# Mutating a minibinder against an SMI1/KNR4 family protein

Target, an SMI1/KNR4 family protein from Streptomyces: MTAVTQLLDDIQERLTLLRRPVVADLERPGLPEDELRRMLGDVPDEVRDWFSWCNGTRRRAGQTVGDAAFIPGYIFPSASEARGVRRPGHRDLDAMGEWLPILLSASSDLYAAVWKGSAFVGVAGVLQGAETEIEFLTVEEMLRVQLAAFGSGAYFLDEGELEVDDDLLDDAYRQVTGREPLD

Starting minibinder: MDFEDLIERLENAQENIPPEDPEILEEIFELIQELTKDGSPEDPSPEGFEKLDKKQKKKAFKAVRKLERKVFF

Modelled complex:
Amino acid sequence: MTAVTQLLDDIQERLTLLRRPVVADLERPGLPEDELRRMLGDVPDEVRDWFSWCNGTRRRAGQTVGDAAFIPGYIFPSASEARGVRRPGHRDLDAMGEWLPILLSASSDLYAAVWKGSAFVGVAGVLQGAETEIEFLTVEEMLRVQLAAFGSGAYFLDEGELEVDDDLLDDAYRQVTGREPLD
Amino acid sequence: MDFEDLIERLENAQENIPPEDPEILEEIFELIQELTKDGSPEDPSPEGFEKLDKKQKKKAFKAVRKLERKVFF
């Protein structure tokens, strides 16, 4: 059990306690090692752990973003979906290094793991219209912030959808990372 | 992050609003108006948006993203 897979289990437990529909739609377990290598090539250990844990979220008629969200506004993609989004490229991310999406939204906004060779660079948050910046140093760090957000109520259920209290999320970010949030 | 980028993103979302749900457009307008009201004038404007700091500008883009969830998924 790696830190990434344990933290993903912990987030799934939070979603279960909140009775989120997404839990039943996570395609778990993810891809076996030989298929991960075939689909994604050589990726960092944390990216391998990510897609080995889950290979996407099953889509169903009438499903909303709220039904499918793993965290507020973001959906766990399959390796195939991530590769599809990666394929046309992205100016800012291409300049940062090699990259692959790990969370997708309904828009072009996303979180991407970014690396150079064997060196992990971080997880970038893409907000269309803004400069792309590294928000987390590792996937583990991102997951620790997200888990803290579930625990503190920064992520909360409102009218059947996960929502964000931005001030509490900033607090969780500071507490986990020791840094100021980029926003 | 300028006002034109925000409006381009909003206009793209608007093109995908179902004809039978014009209230989504009103929600988008009200959200942008709320985010820029301290900048005067009362309606969203380049001048109001440019008075915002970086965090407030990102908040406006995140508000449009929240509305995009209703349109693109």

Every structure here, and every gain, loss or tie, is computed rather than measured.

## Helix 4 and the acidic surface

Step 1 changes binder Lys58 to Phe and Arg65 to Ile. Lys58 packs on target Leu127 and pairs with Glu133 and Asp183, while Arg65 bonds to target Tyr74 and Asp109. Does the variant gain or lose predicted affinity against its parent, the best design so far?

It loses predicted affinity and is dropped. No reliable pose emerges, plausibly because hydrophobic side chains cannot satisfy these polar partners.

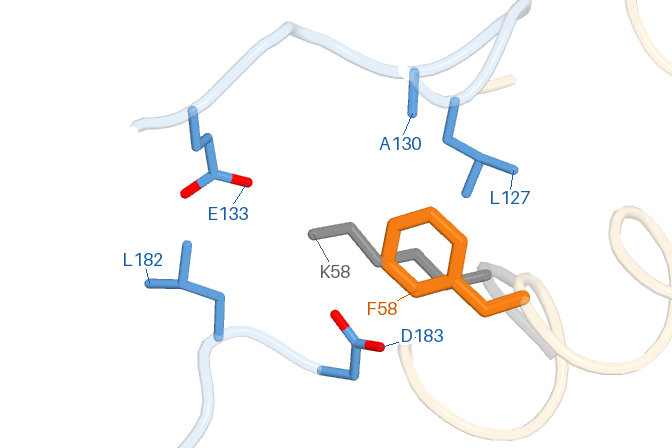
Lys58 to Phe, laid onto the parent's pose near target Leu127, Glu133 and Asp183, with the old side chain gray, the new one orange and target residues blue. In every panel, a dashed line is a polar contact in that particular model; a bond that most other predictions lack is treated as absent in the text.

Step 2 changes Leu52, which has no stable target contact, to Met, and Arg65, the partner of target Tyr74 and Asp109, to Gln. Is predicted binding enhanced?

Yes, greatly, and this becomes the parent. Gln65 hydrogen-bonds to and packs against both partners, binder Asp2 and Asp5 reach target Gly129, and Met52 stays off the interface. A shorter polar side chain may fit better here, though neither mutation is tested alone.

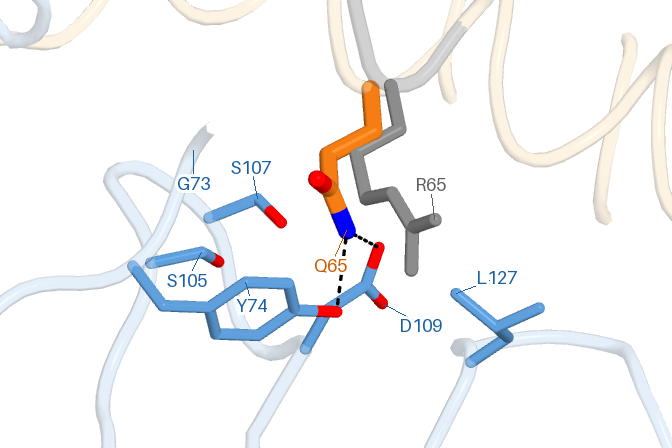
Arg65 to Gln beside target Tyr74 and Asp109.

Step 3 changes Ile17, away from the interface, to Val, and Phe61, which rests on target Gln128 and Gly129, to Leu. Does this weaken the predicted interaction?

Yes, severely, so the parent stays. Leu61 packs on target Leu127, Gly129 and Ala130, and binder Lys55 loses a salt bridge to target Asp167. These contacts hardly explain so large a loss.

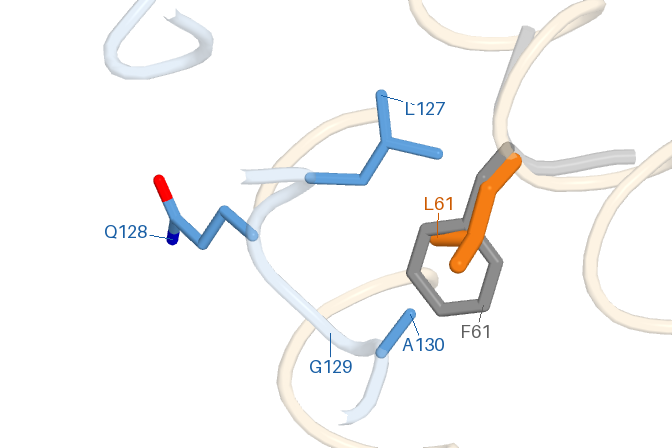
Phe61 to Leu against target Leu127 through Ala130.

Step 4 changes Lys58 to Glu, Lys59 to Arg and Phe61 to Tyr. In the parent, Lys58 contacts target Leu127, Glu135 and Asp183, Lys59 grazes target Asp166, and Phe61 covers target Gln128 and Gly129. Is predicted affinity gained or lost?

It is lost, and the variant is discarded. The pose shifts, Arg59 finds no steady partner, and Tyr61 bonds to target Asp109. Glu58 lies near target Asp183, making charge repulsion a likely contributor.

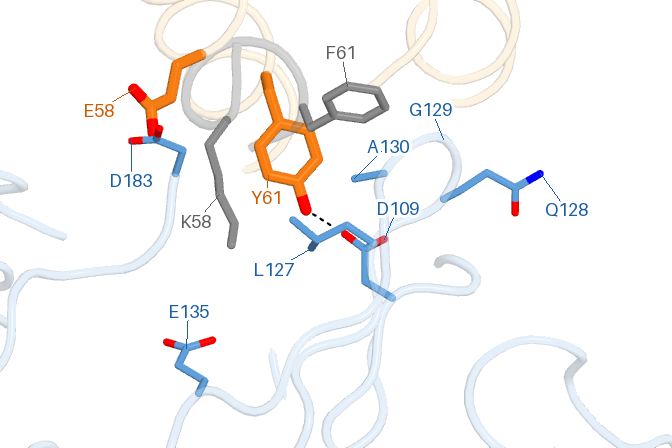
Phe61 to Tyr and Lys58 to Glu near target Asp109, Leu127 and Asp183.

Step 5 changes Lys54, salt-bridged to target Glu133, to Pro, and Val64, which lacks a steady target contact, to Ile. Is modelled binding enhanced?

No, it is diminished, and the parent stands. Neither new residue engages the target, and the binder shifts, loosening helix 1 from target Gln128 and Gly129. Either mutation could be responsible.

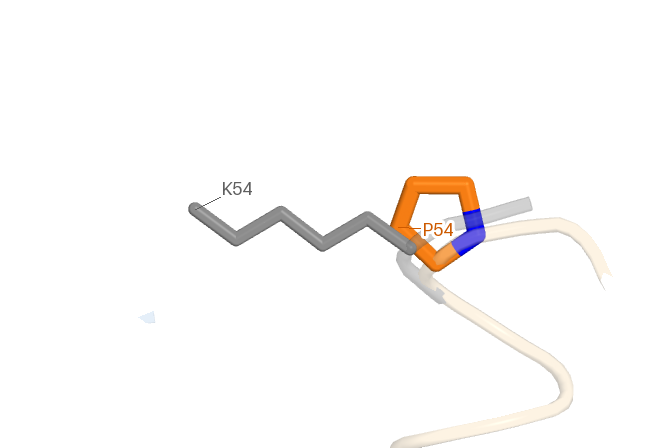
Lys54 to Pro, with the old binder laid onto the new pose and no target residue close enough to draw.

## The loop around target Gly129

Step 6 changes Asp2, whose backbone bonds to that of target Gly129, to Ser, and Lys54, paired with target Glu133, to Ile. Is the predicted interaction weakened?

No, it is essentially unaffected, and the parent is kept. Ser2 only brushes target Gly129, while Ile54 packs on target Asp183. The old bonds appear dispensable, or new packing offsets their loss.

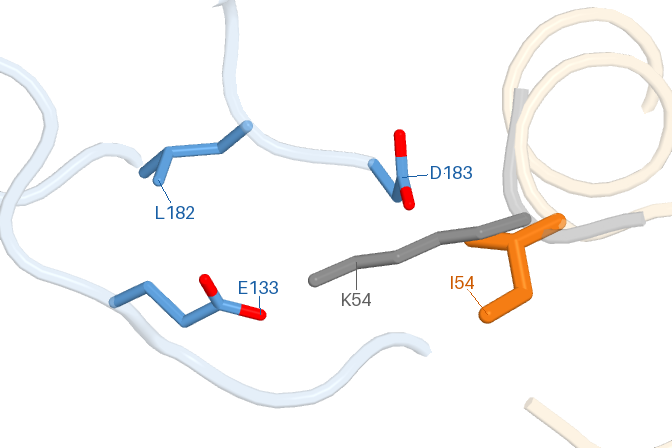
Lys54 to Ile near target Glu133 and Asp183.

Step 7 changes Met1 to Asn, Phe61 to Leu and Arg69 to Ser. Met1 packs on target Ala130, Phe61 on target Gln128 and Gly129, and Arg69 on target Val65 and Gly73. Does predicted affinity rise or fall?

It rises, and this is the new parent. In a shifted pose, Asn1 lies free, Leu61 spans target Leu127 through Ala130, Ser69 makes a backbone hydrogen bond with target Gly66, and binder Asp5 bonds to target Gln128. Leu61 also appears in the losing step 3, so its value probably depends on the accompanying mutations.

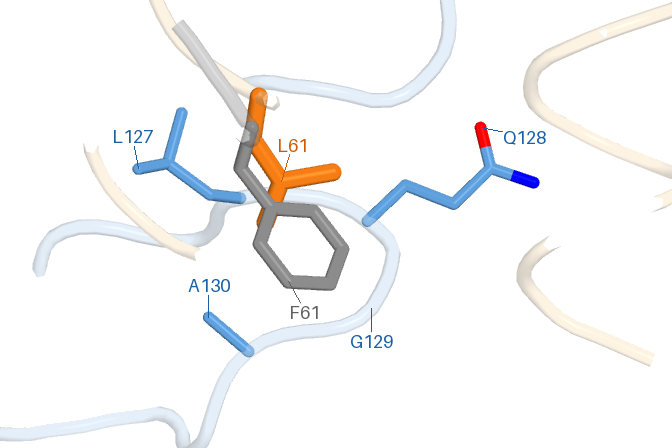
Phe61 to Leu along target Leu127, Gln128, Gly129 and Ala130.

## The binder's tail and neighboring contacts

Step 8 changes Ser69 to Thr, Phe72 to Lys and Phe73 to Leu. Ser69 bonds to the backbone of target Gly66, Phe72 lies on target Gly62 and Thr64, and Phe73 nestles among target Arg59, Gln63, Thr64, Val65, Ala68 and Ile75. Is predicted binding enhanced?

No, it is sharply diminished, so nothing carries forward. Thr69 keeps the backbone bond, but Lys72 only skims the surface and Leu73 no longer reaches target Ala68. Losing the broad aromatic rings probably costs packing.

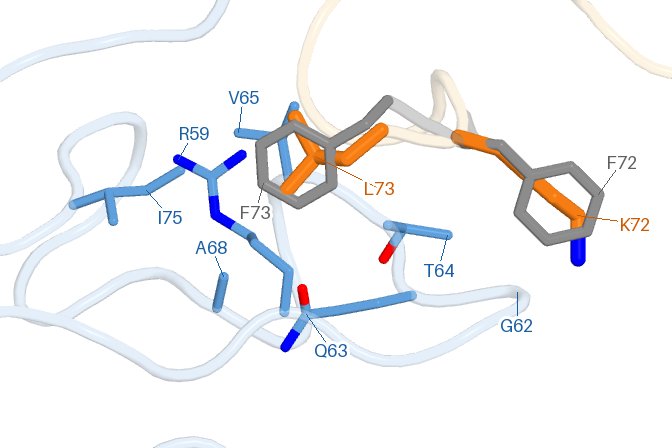
Phe73 to Leu and Phe72 to Lys near target Gly62, Thr64, Ala68 and Ile75.

Step 9 changes Lys70, which grazes target Thr64 and Glu163, to Arg, and Phe72, on target Gly62 and Thr64, to Trp. Does this weaken the modelled interaction?

No, it is about the same, and the parent remains. Arg70 packs on target Glu161. Trp72 retains the old packing and bonds to the backbone of target Gly62, suggesting room for a larger ring.

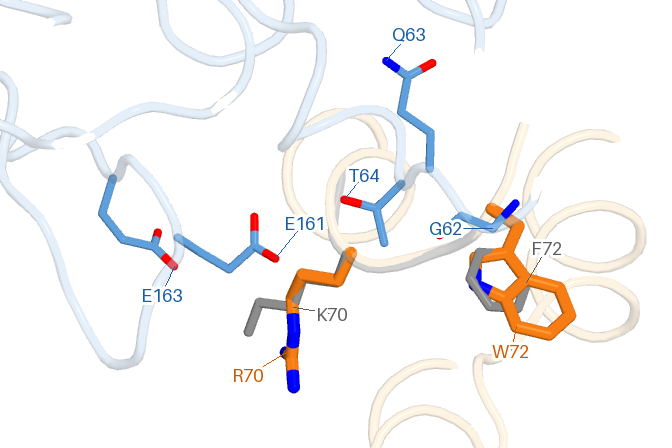
Phe72 to Trp and Lys70 to Arg near target Gly62, Thr64 and Glu161.

Step 10 changes Arg9 to Gln, Phe72 to Leu and Phe73 to Trp. Arg9 bonds to target Ser107, Gln128 and Asp109, while the phenylalanines cover the patch around target Thr64. Does the variant gain or lose predicted affinity?

It loses a great deal and is set aside. With no dependable pose, the cause is uncertain: Gln9 cannot form the salt bridge, Leu72 lacks a ring, and Trp73 may be too bulky.

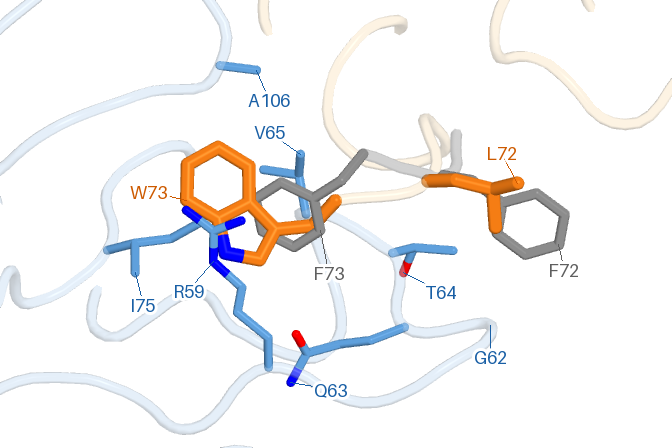
Phe73 to Trp and Phe72 to Leu near target Arg59, Thr64, Val65 and Ile75.

Step 11 changes Lys66 to Arg, Ser69 to Thr and Phe72 to Pro. Lys66 pairs with target Glu163, Ser69 bonds to target Gly66, and Phe72 packs on target Gly62 and Thr64. Is computed binding enhanced?

No, it falls steeply, leaving the parent in place. Arg66 pairs with target Asp166 instead, Thr69 adds packing on target Val65, and Pro72 makes only glancing contact. Binder Glu68 also loses its bond to target Ser107, so the disturbance seems to spread beyond the tail.

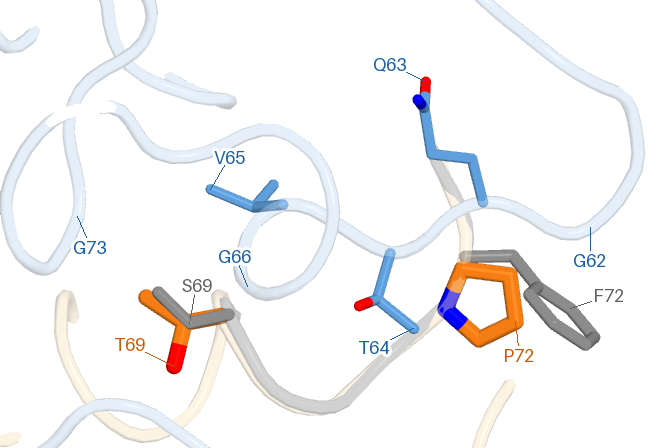
Ser69 to Thr and Phe72 to Pro near target Gly62, Thr64, Val65 and Gly66.

Step 12 changes only Phe72 to Lys and Phe73 to Leu, replacing the rings on the patch around target Thr64. Is the predicted interaction weakened?

Yes, and the variant is dropped. Lys72 hardly makes contact, and Leu73 misses target Thr64 and Ala68, again suggesting poorer packing. The loss is smaller than in step 8, which differs only by Thr69, so threonine seems to add a penalty that its contacts do not readily explain.

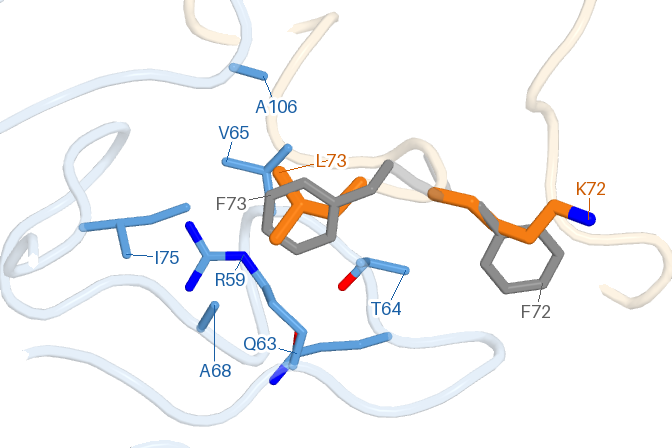
Phe73 to Leu and Phe72 to Lys near target Arg59, Thr64, Val65 and Ile75.

Step 13 changes Lys66, paired with target Glu163, to Ile, and Glu68 to Leu. Glu68 bonds to target Ser107 but sits near the like-charged Asp109. Is predicted affinity gained or lost?

Much of it is lost, and the parent holds. The model finds no convincing pose. Giving up the polar bonds probably outweighs any relief from repulsion.

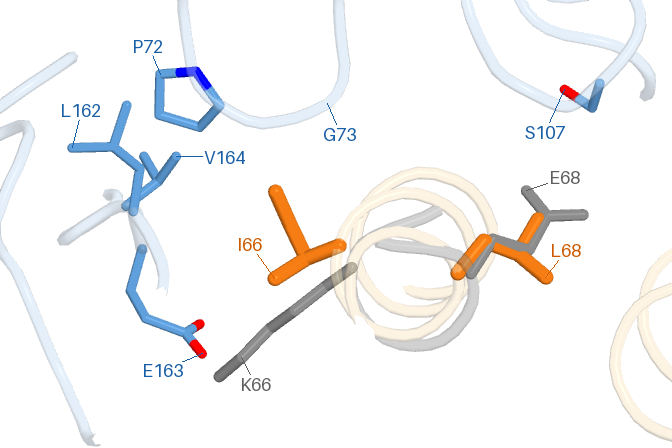
Glu68 to Leu and Lys66 to Ile near target Ser107 and Glu163.

## Contacts around target Gln128, Glu133 and Thr64

Step 14 changes Lys54, now contacting target Glu131, Glu133 and Asp183, to Pro, and Phe72, on target Gly62 and Thr64, to Tyr. Is predicted binding enhanced?

No, it is essentially unaltered, and the parent is retained. Tyr72 preserves the ring's packing, while Pro54 has no lasting target contact. As in step 6, Lys54 seems expendable. This casts suspicion on Ile64 in step 5, although the parent there was different.

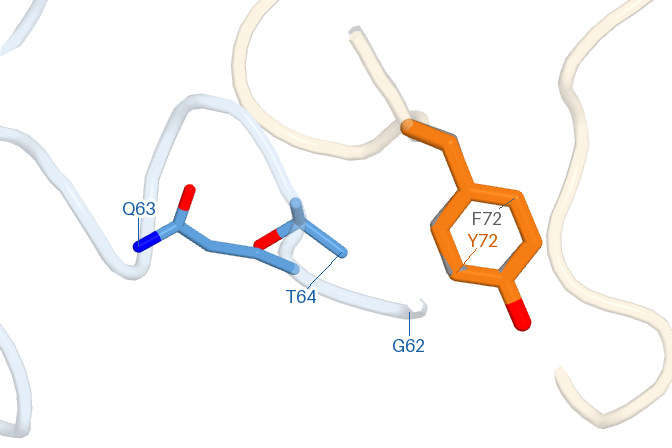
Phe72 to Tyr beside target Gly62, Gln63 and Thr64.

Step 15 changes Asp5 to Ser, Glu23 to Gln and Leu61 to Gln. Asp5 bonds to target Gln128, Glu23 is off the interface, and Leu61 spans target Leu127 through Ala130. Does this weaken the predicted interaction?

Yes, so the parent stays. Ser5 keeps its bond and Gln23 remains clear of the target. Gln61 bonds to the backbone of target Gln128 but misses Ala130, and binder Lys62 leaves target Leu127. Reduced hydrophobic packing may be the cause.

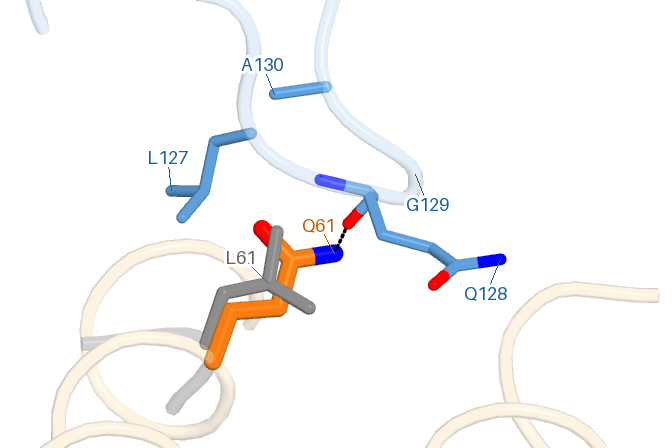
Leu61 to Gln against target Leu127 through Ala130.

## What the predictions favor

The best design comes from step 7 and is predicted to bind far better than the start. It carries Met1 to Asn, Leu52 to Met, Phe61 to Leu, Arg65 to Gln and Arg69 to Ser.

Its sequence: NDFEDLIERLENAQENIPPEDPEILEEIFELIQELTKDGSPEDPSPEGFEKMDKKQKKKALKAVQKLESKVFF

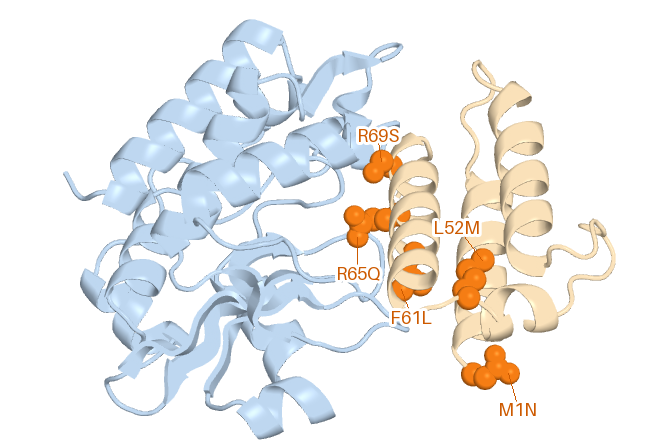
The final complex, with the target pale blue, the binder pale orange and side chains that differ from the start as orange spheres.

Because the mutations come in groups, preferences at single positions are inferences. The predictions favor a polar center, with binder Gln65 bonding to target Tyr74 and Asp109, and binder Arg9 and Glu68 engaging target Ser107. Around it, they favor binder Lys58 and Lys66 facing acidic target residues, and a hydrophobic side chain at binder position 61 against target Leu127 through Ala130.

Toward the binder's tail, they favor Ser over Thr at 69, an aromatic ring at 72, and Phe at 73 against target Val65 and Ile75. Binder position 54 appears more forgiving. They argue against an acid at 58, hydrophobic replacements for the polar contacts at 58, 65, 66 and 68, and removing the tail's aromatic rings.